Antibody mutations against a histidine kinase from Actinomycetes

Target histidine kinase sequence: MDRVAVGRVFIVDDSEPFRAVARALLESGGYQVVGDAGTGAEALAGVPEAGPDVVLLDIALPDMDGFSVCRALRRTAPDATVVFCSVRDAEHYGDAVERSSAAGFLPKSTLSAAALALIVARRAERR

Starting antibody Fv, numbered sequentially along each chain: VH: QVQLVQSGAEVKKPGASVKVSCKASGYSFTDLNMNWMRQAPGQGLEWMGWIGFASGLTKYADKFQGRVTFTLDTSISTAYMELSRLRSDDTAVYYCARGDEDHPLYLKYWGQGTLVTVSS VL: DVVMTQSPLSLPVTLGQPASISCRSSQSVRYSSGFNALHWYLQKPGQSPQLLIYKASDRASGVPDRFSGSGSGTDFTLKISRVEAEDVGVYYCMQFYQTPYTFGQGTKLEIK

Predicted structure:
Amino acid sequence: MDRVAVGRVFIVDDSEPFRAVARALLESGGYQVVGDAGTGAEALAGVPEAGPDVVLLDIALPDMDGFSVCRALRRTAPDATVVFCSVRDAEHYGDAVERSSAAGFLPKSTLSAAALALIVARRAERR
Amino acid sequence: QVQLVQSGAEVKKPGASVKVSCKASGYSFTDLNMNWMRQAPGQGLEWMGWIGFASGLTKYADKFQGRVTFTLDTSISTAYMELSRLRSDDTAVYYCARGDEDHPLYLKYWGQGTLVTVSS
Amino acid sequence: DVVMTQSPLSLPVTLGQPASISCRSSQSVRYSSGFNALHWYLQKPGQSPQLLIYKASDRASGVPDRFSGSGSGTDFTLKISRVEAEDVGVYYCMQFYQTPYTFGQGTKLEIK
């Protein structure tokens, strides 16, 4: 069994149905989902407390965009690896994903534990 | 230091549109939301919505949906608010405001305000 | 919409005396983490609003310690332990729990 994919994940998305699907998908792949949030403000309060290894972060949130959340988490949860998630592809946001401190980006249509683990593994190798 | 400098006062007739600019100086403009508020003379503050600089996403308060448009020109670090089909009760001081990088919703930085007067 | 109700709306105070302003929300603005999504602002005459208190109780940078905030859920209070001349203006509470973000009506503090 490859335990490289095992980690603690926090899910941020305004869709409760999506959070439920993402939880099931990631847990089946060996992740522990340690919390979730429906807004940026809730995530900024919850992520430092939960202490995740990875934050799966929707760009479209009701109170702020995910880029704002990612920037704020650099100070309050600096050890957490942020991976953006969106219904759109990364190029829709121009170079904003590359300019961010996030480890990567996953379209929601391609979310899987393996895809997330690959992004996280590539970031850890560079650190 | 972060400063937000807004365009000057405007006088408009009912039915017209107005476009208020908000130029940011300081560091990183592209990562943070810009919020827009207004304050009618002698009245309290009213939130109009936000625009995400990195994402281009907008959120408008329902009251303004369909009449307000937020846009950006990141090359000159400037946000715009356009309000159309103006009425006399749109007379107000319009503010842009934003948080800092650590606290995006703690609206710490405010523009000086732009008075828009709507009268015939 | 979350309605924010301040009291009093007019607050004349003798210089050096304490002041207290109440803010009540029509629904809880407290996240399950204990985080209250409420700010206090001061708008001095002729100026833009300035942040005084964030998260109901935390003073913004540069705000004197005579200002304190308290409360949770639906009931919040801003206190000034000893009013100074520079404290004159209109005080607003603001919720950022859900959009649209909303402000109280304002409390005008004056020296009598």

All structures and binding effects described here are computed predictions, not measurements.

1. Is light-chain tyrosine 31 to phenylalanine a gain, a loss or neutral for binding?

Result: A predicted gain. In CDR-L1, Tyr31 hydrogen bonds to target Thr39 and lies against Glu42. Phenylalanine gives up that bond but touches both Ala41 and Glu42, suggesting that a nonpolar ring suits this helix. Heavy-chain Leu105 also takes over from light-chain Phe35 at target Ala41, and light-chain Thr99 reaches target Asp63. This design becomes the parent sequence.

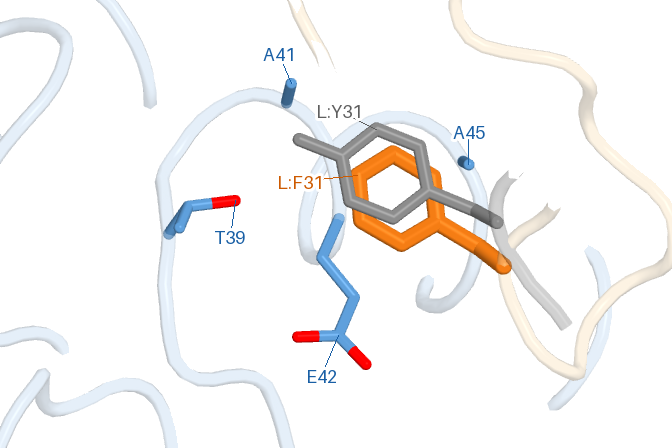
Light-chain tyrosine 31 (gray) to phenylalanine (orange), with target Thr39, Ala41, Glu42 and Ala45 in blue. Here and below, any dashes link polar atoms that lie close in one sampled model; the text follows the consensus of the predictions, so the two can differ.

2. Is heavy-chain tryptophan 50 to leucine deleterious to binding?

Result: Yes, it is predicted to be strongly deleterious. Trp50 in CDR-H2 covers the target loop from Pro62 to Asp65 and hydrogen bonds to the backbone of Pro62 and Asp63. The leucine design cannot be placed reliably on the target, but a smaller side chain with no hydrogen bond donor probably fills neither role.

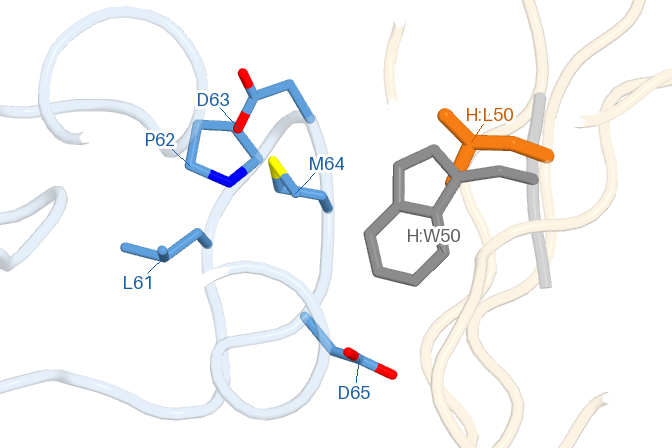
Heavy-chain tryptophan 50 to leucine, with target Leu61 through Asp65.

3. Is heavy-chain serine 55 to asparagine an upgrade over the parent sequence?

Result: No, it is a large predicted downgrade. Ser55 in CDR-H2 hydrogen bonds to target Asp65 and nestles against Phe67 and Tyr93. Asparagine may fit this spot poorly, though its modelled complex is too uncertain to show why.

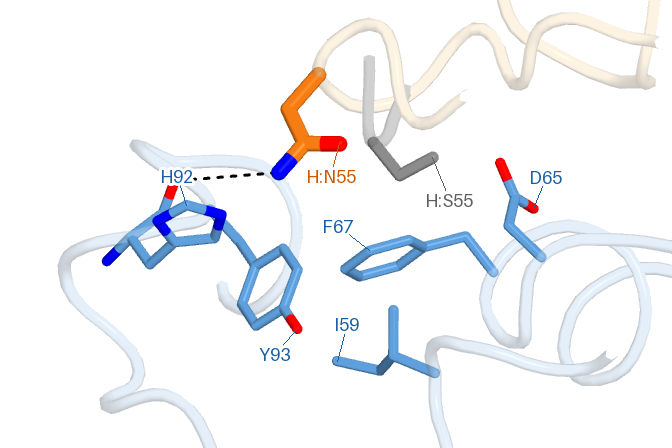
Heavy-chain serine 55 to asparagine, near target Asp65, Phe67 and Tyr93.

4. Does light-chain phenylalanine 31 to threonine count as a gain, a loss or neutral?

Result: A predicted loss. Threonine keeps the contact with target Glu42 but misses Ala41. Light-chain Ser32 and Ser33 form hydrogen bonds to target Glu42, and light-chain Phe35 returns to Ala41, while heavy-chain Trp50, heavy-chain Leu105 and light-chain Thr99 lose target Asp65, Ala41 and Asp63, respectively. The new polar bonds apparently cannot make up for the ring's fit.

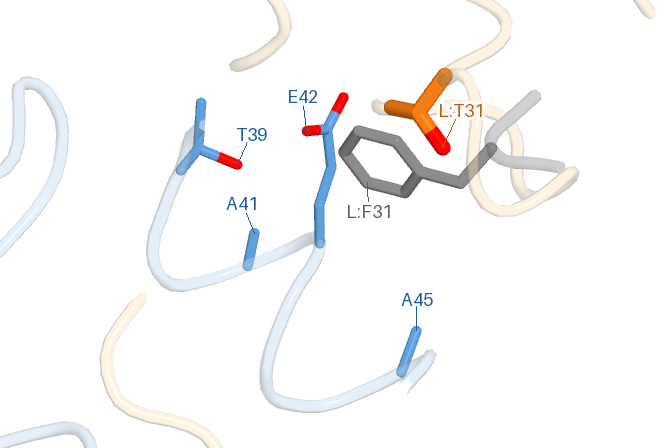
Light-chain phenylalanine 31 to threonine, beside target Ala41 and Glu42.

5. Is heavy-chain serine 55 to phenylalanine deleterious to binding?

Result: No, it is predicted to be neutral. The ring gives up serine's contacts with target Asp65 and Phe67, keeps Tyr93 and adds His92. Heavy-chain Ala54 gains a backbone hydrogen bond to target Arg99. The exchange seems even, so neither bulk nor loss of serine's bond alone explains the asparagine result. The parent sequence keeps serine.

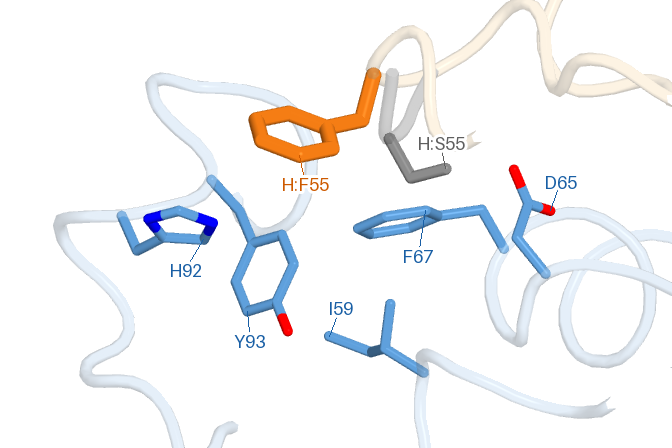
Heavy-chain serine 55 to phenylalanine, with target Asp65, Phe67, His92 and Tyr93.

6. Is light-chain serine 33 to alanine an upgrade for binding?

Result: No, the prediction is a sideways move. Ser33 in CDR-L1 only grazes target Ala45 and Gly46. Alanine rests against Ala45 and Glu49 without clear benefit, and the serine hydroxyl appears dispensable.

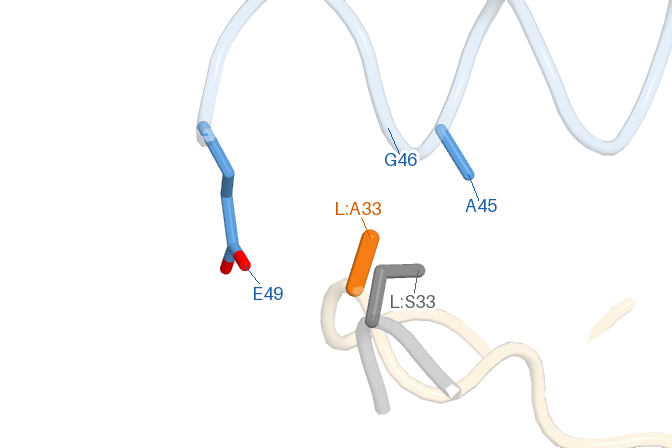
Light-chain serine 33 to alanine, near target Ala45, Gly46 and Glu49.

7. Which label fits light-chain serine 33 to threonine: gain, loss or neutral?

Result: Neutral, as modelled. Threonine retains a hydroxyl and adds a methyl group, trading faint contact with target Ala45 and Gly46 for contact with Glu49. There seems to be room for a branch, but little reward.

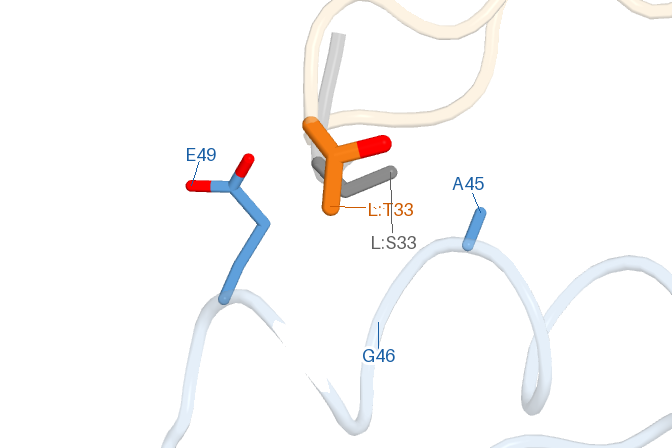
Light-chain serine 33 to threonine, with target Ala45, Gly46 and Glu49.

8. Is heavy-chain asparagine 33 to proline deleterious to binding?

Result: Yes, severely so in the prediction. Asn33 in CDR-H1 sits against target Met64 and hydrogen bonds to Ser68, whereas proline scarcely reaches either. Its side chain cannot form that bond, and its ring may also distort the antibody loop.

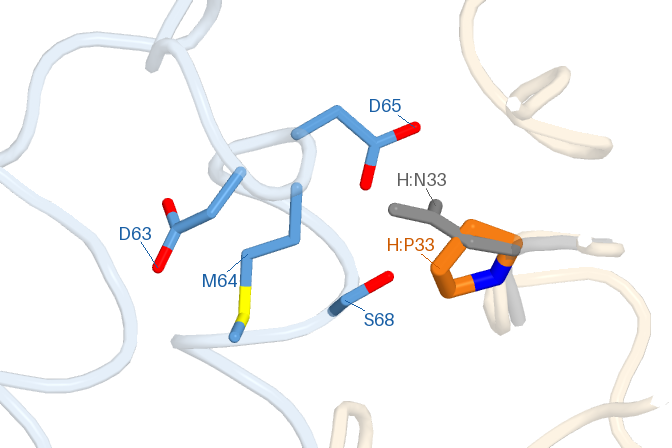
Heavy-chain asparagine 33 to proline, beside target Met64 and Ser68.

9. Is heavy-chain aspartate 102 to methionine an upgrade over the parent sequence?

Result: No, it is a predicted sideways move. Asp102 in CDR-H3 forms a salt bridge with target Arg75. Methionine loses the charge pairing but still lies along the arginine, suggesting that nonpolar contact can serve about as well.

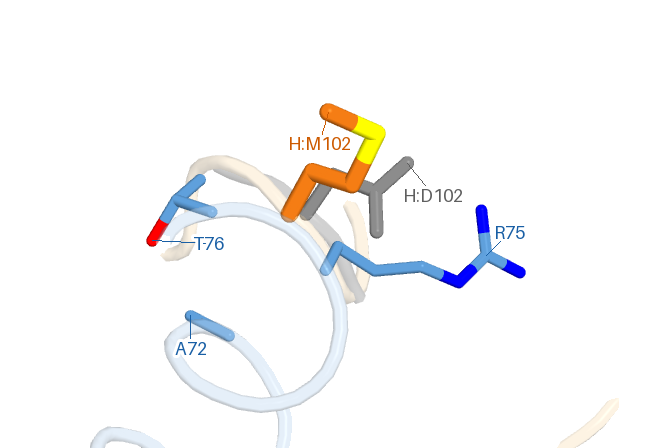
Heavy-chain aspartate 102 to methionine, near target Ala72, Arg75 and Thr76.

10. Is light-chain aspartate 58 to asparagine a gain, a loss or neutral?

Result: Neutral for predicted binding. Neither side chain at this CDR-L2 position makes lasting contact with the target, which probably explains why removing the charge matters little.

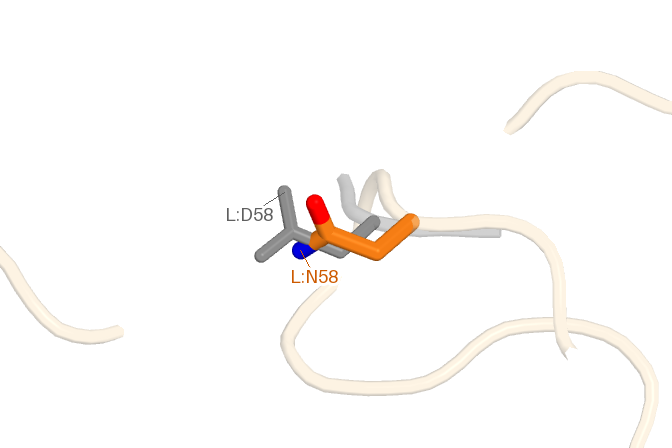
Light-chain aspartate 58 to asparagine, with no target residue close enough to show.

11. Is light-chain tyrosine 101 to phenylalanine deleterious to binding?

Result: No; it is predicted to be advantageous. Both rings at this CDR-L3 position contact target Asp63. Light-chain Thr99 now reaches target Pro62, while heavy-chain Leu105 leaves target Ala41. The tyrosine hydroxyl has no hydrogen bond to the target, so removing it may lower the cost of burying the ring, though the contacts do not settle the cause. This design becomes the parent sequence, retaining light-chain Phe31.

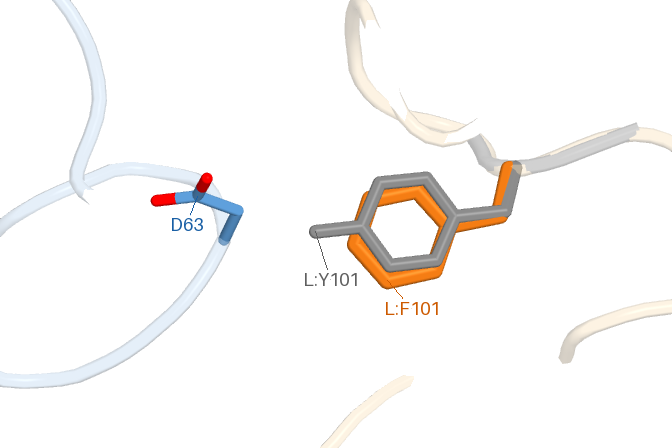
Light-chain tyrosine 101 to phenylalanine, beside target Asp63.

12. Is heavy-chain serine 28 to threonine an upgrade for binding?

Result: No, it is computed to be a sideways move. Neither residue at this CDR-H1 position steadily engages the target. Light-chain Thr99 loses target Pro62 at no evident cost, which argues against that contact explaining the previous gain.

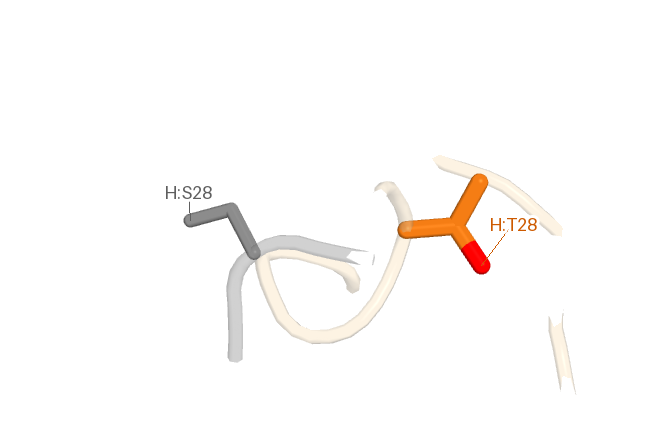
Heavy-chain serine 28 to threonine, with the old antibody overlaid on the new pose and no target residue nearby.

13. Does heavy-chain serine 55 to tyrosine count as a gain, a loss or neutral?

Result: Neutral in the prediction. Like phenylalanine, tyrosine leaves target Asp65 and Phe67 to lie against His92 and Tyr93, and the heavy-chain Ala54 backbone bonds to target Arg99. The tyrosine also hydrogen bonds to His92. An aromatic ring again seems to offer a comparable alternative, and serine stays.

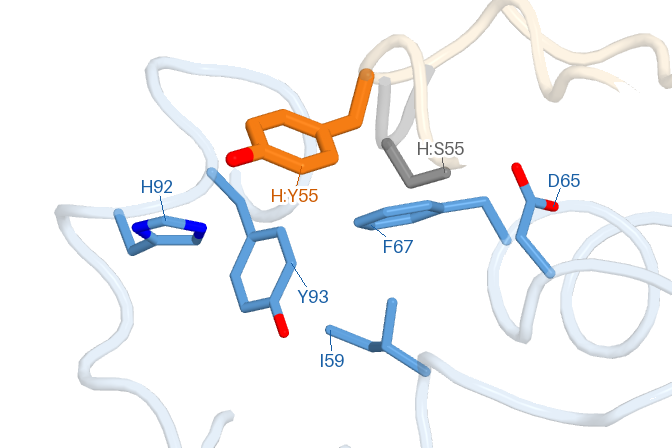
Heavy-chain serine 55 to tyrosine, with target Asp65, Phe67, His92 and Tyr93.

14. Is light-chain serine 33 to asparagine deleterious to binding?

Result: No, its modelled effect is neutral. Serine brushes target Ala45, Gly46 and Glu49, while asparagine settles against Ala45 and hydrogen bonds to its backbone. As with alanine and threonine, closer contact here appears to add little.

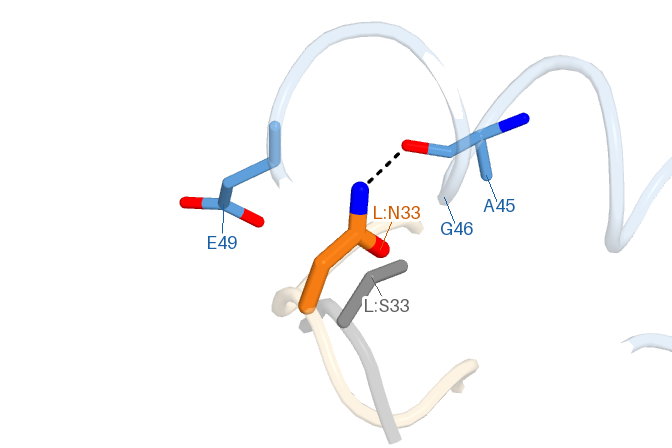
Light-chain serine 33 to asparagine, near target Ala45, Gly46 and Glu49.

15. Is heavy-chain tryptophan 50 to alanine an upgrade over the parent sequence?

Result: No, it is a large predicted downgrade. Alanine retains none of tryptophan's hold on target Pro62 through Asp65. Heavy-chain Ser55 also loses target Tyr93, and light-chain Thr99 loses target Pro62. Together with the leucine design, this suggests that the loop needs the indole's broad face, its hydrogen bonding or both.

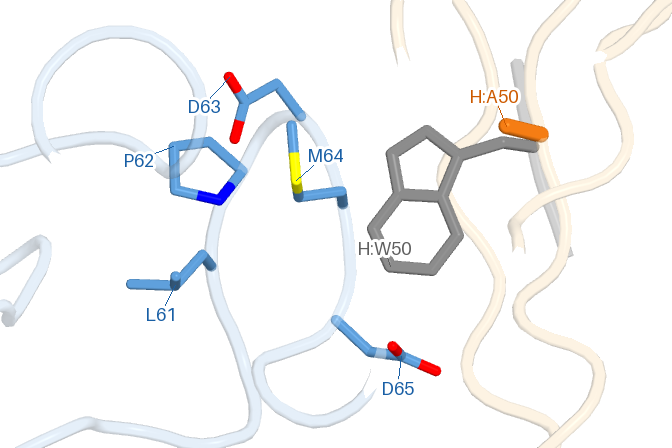
Heavy-chain tryptophan 50 to alanine, with target Leu61 through Asp65.

The best design carries light-chain tyrosine 31 to phenylalanine and light-chain tyrosine 101 to phenylalanine. It is predicted to bind far better than the starting antibody, and its interface is modelled with confidence.

Final sequence: VH: QVQLVQSGAEVKKPGASVKVSCKASGYSFTDLNMNWMRQAPGQGLEWMGWIGFASGLTKYADKFQGRVTFTLDTSISTAYMELSRLRSDDTAVYYCARGDEDHPLYLKYWGQGTLVTVSS VL: DVVMTQSPLSLPVTLGQPASISCRSSQSVRFSSGFNALHWYLQKPGQSPQLLIYKASDRASGVPDRFSGSGSGTDFTLKISRVEAEDVGVYYCMQFYQTPFTFGQGTKLEIK

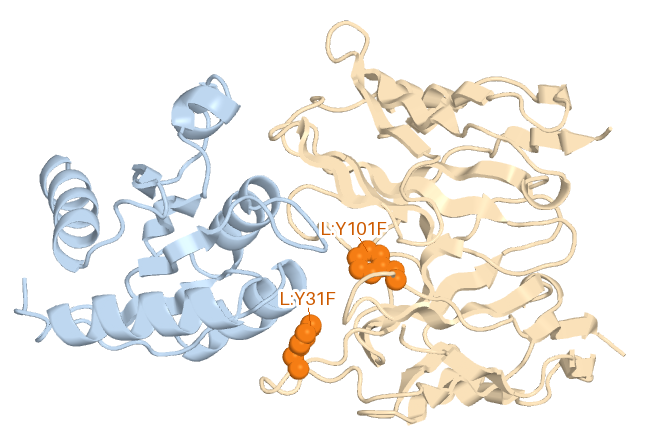
The final complex, with the target in pale blue, the antibody in pale orange and the mutated side chains as orange spheres.

The predictions favor a binder that holds the target's Pro62 to Asp65 loop and nearby Ser68 with heavy-chain Trp50 and Asn33, a broad aromatic and a compact amide that both form hydrogen bonds. On the light chain, they favor phenylalanine over tyrosine at position 31, facing target Ala41 and Glu42, and at position 101, facing target Asp63. Heavy-chain position 55 accepts either a small serine bonded to target Asp65 or an aromatic ring reaching His92 and Tyr93.

Heavy-chain Asp31 and Glu101 form salt bridges with target Arg71, and heavy-chain Ala54, Leu57, Pro104 and Leu105 supply nonpolar contact, but their importance is untested. Light-chain positions 33 and 58 and heavy-chain positions 28 and 102 tolerate the mutations tried without benefit.

The predictions argue against leucine or alanine at heavy-chain 50, proline at heavy-chain 33, asparagine at heavy-chain 55 and threonine at light-chain 31. Across these designs, they reward well-placed nonpolar rings more than added hydrogen bonds.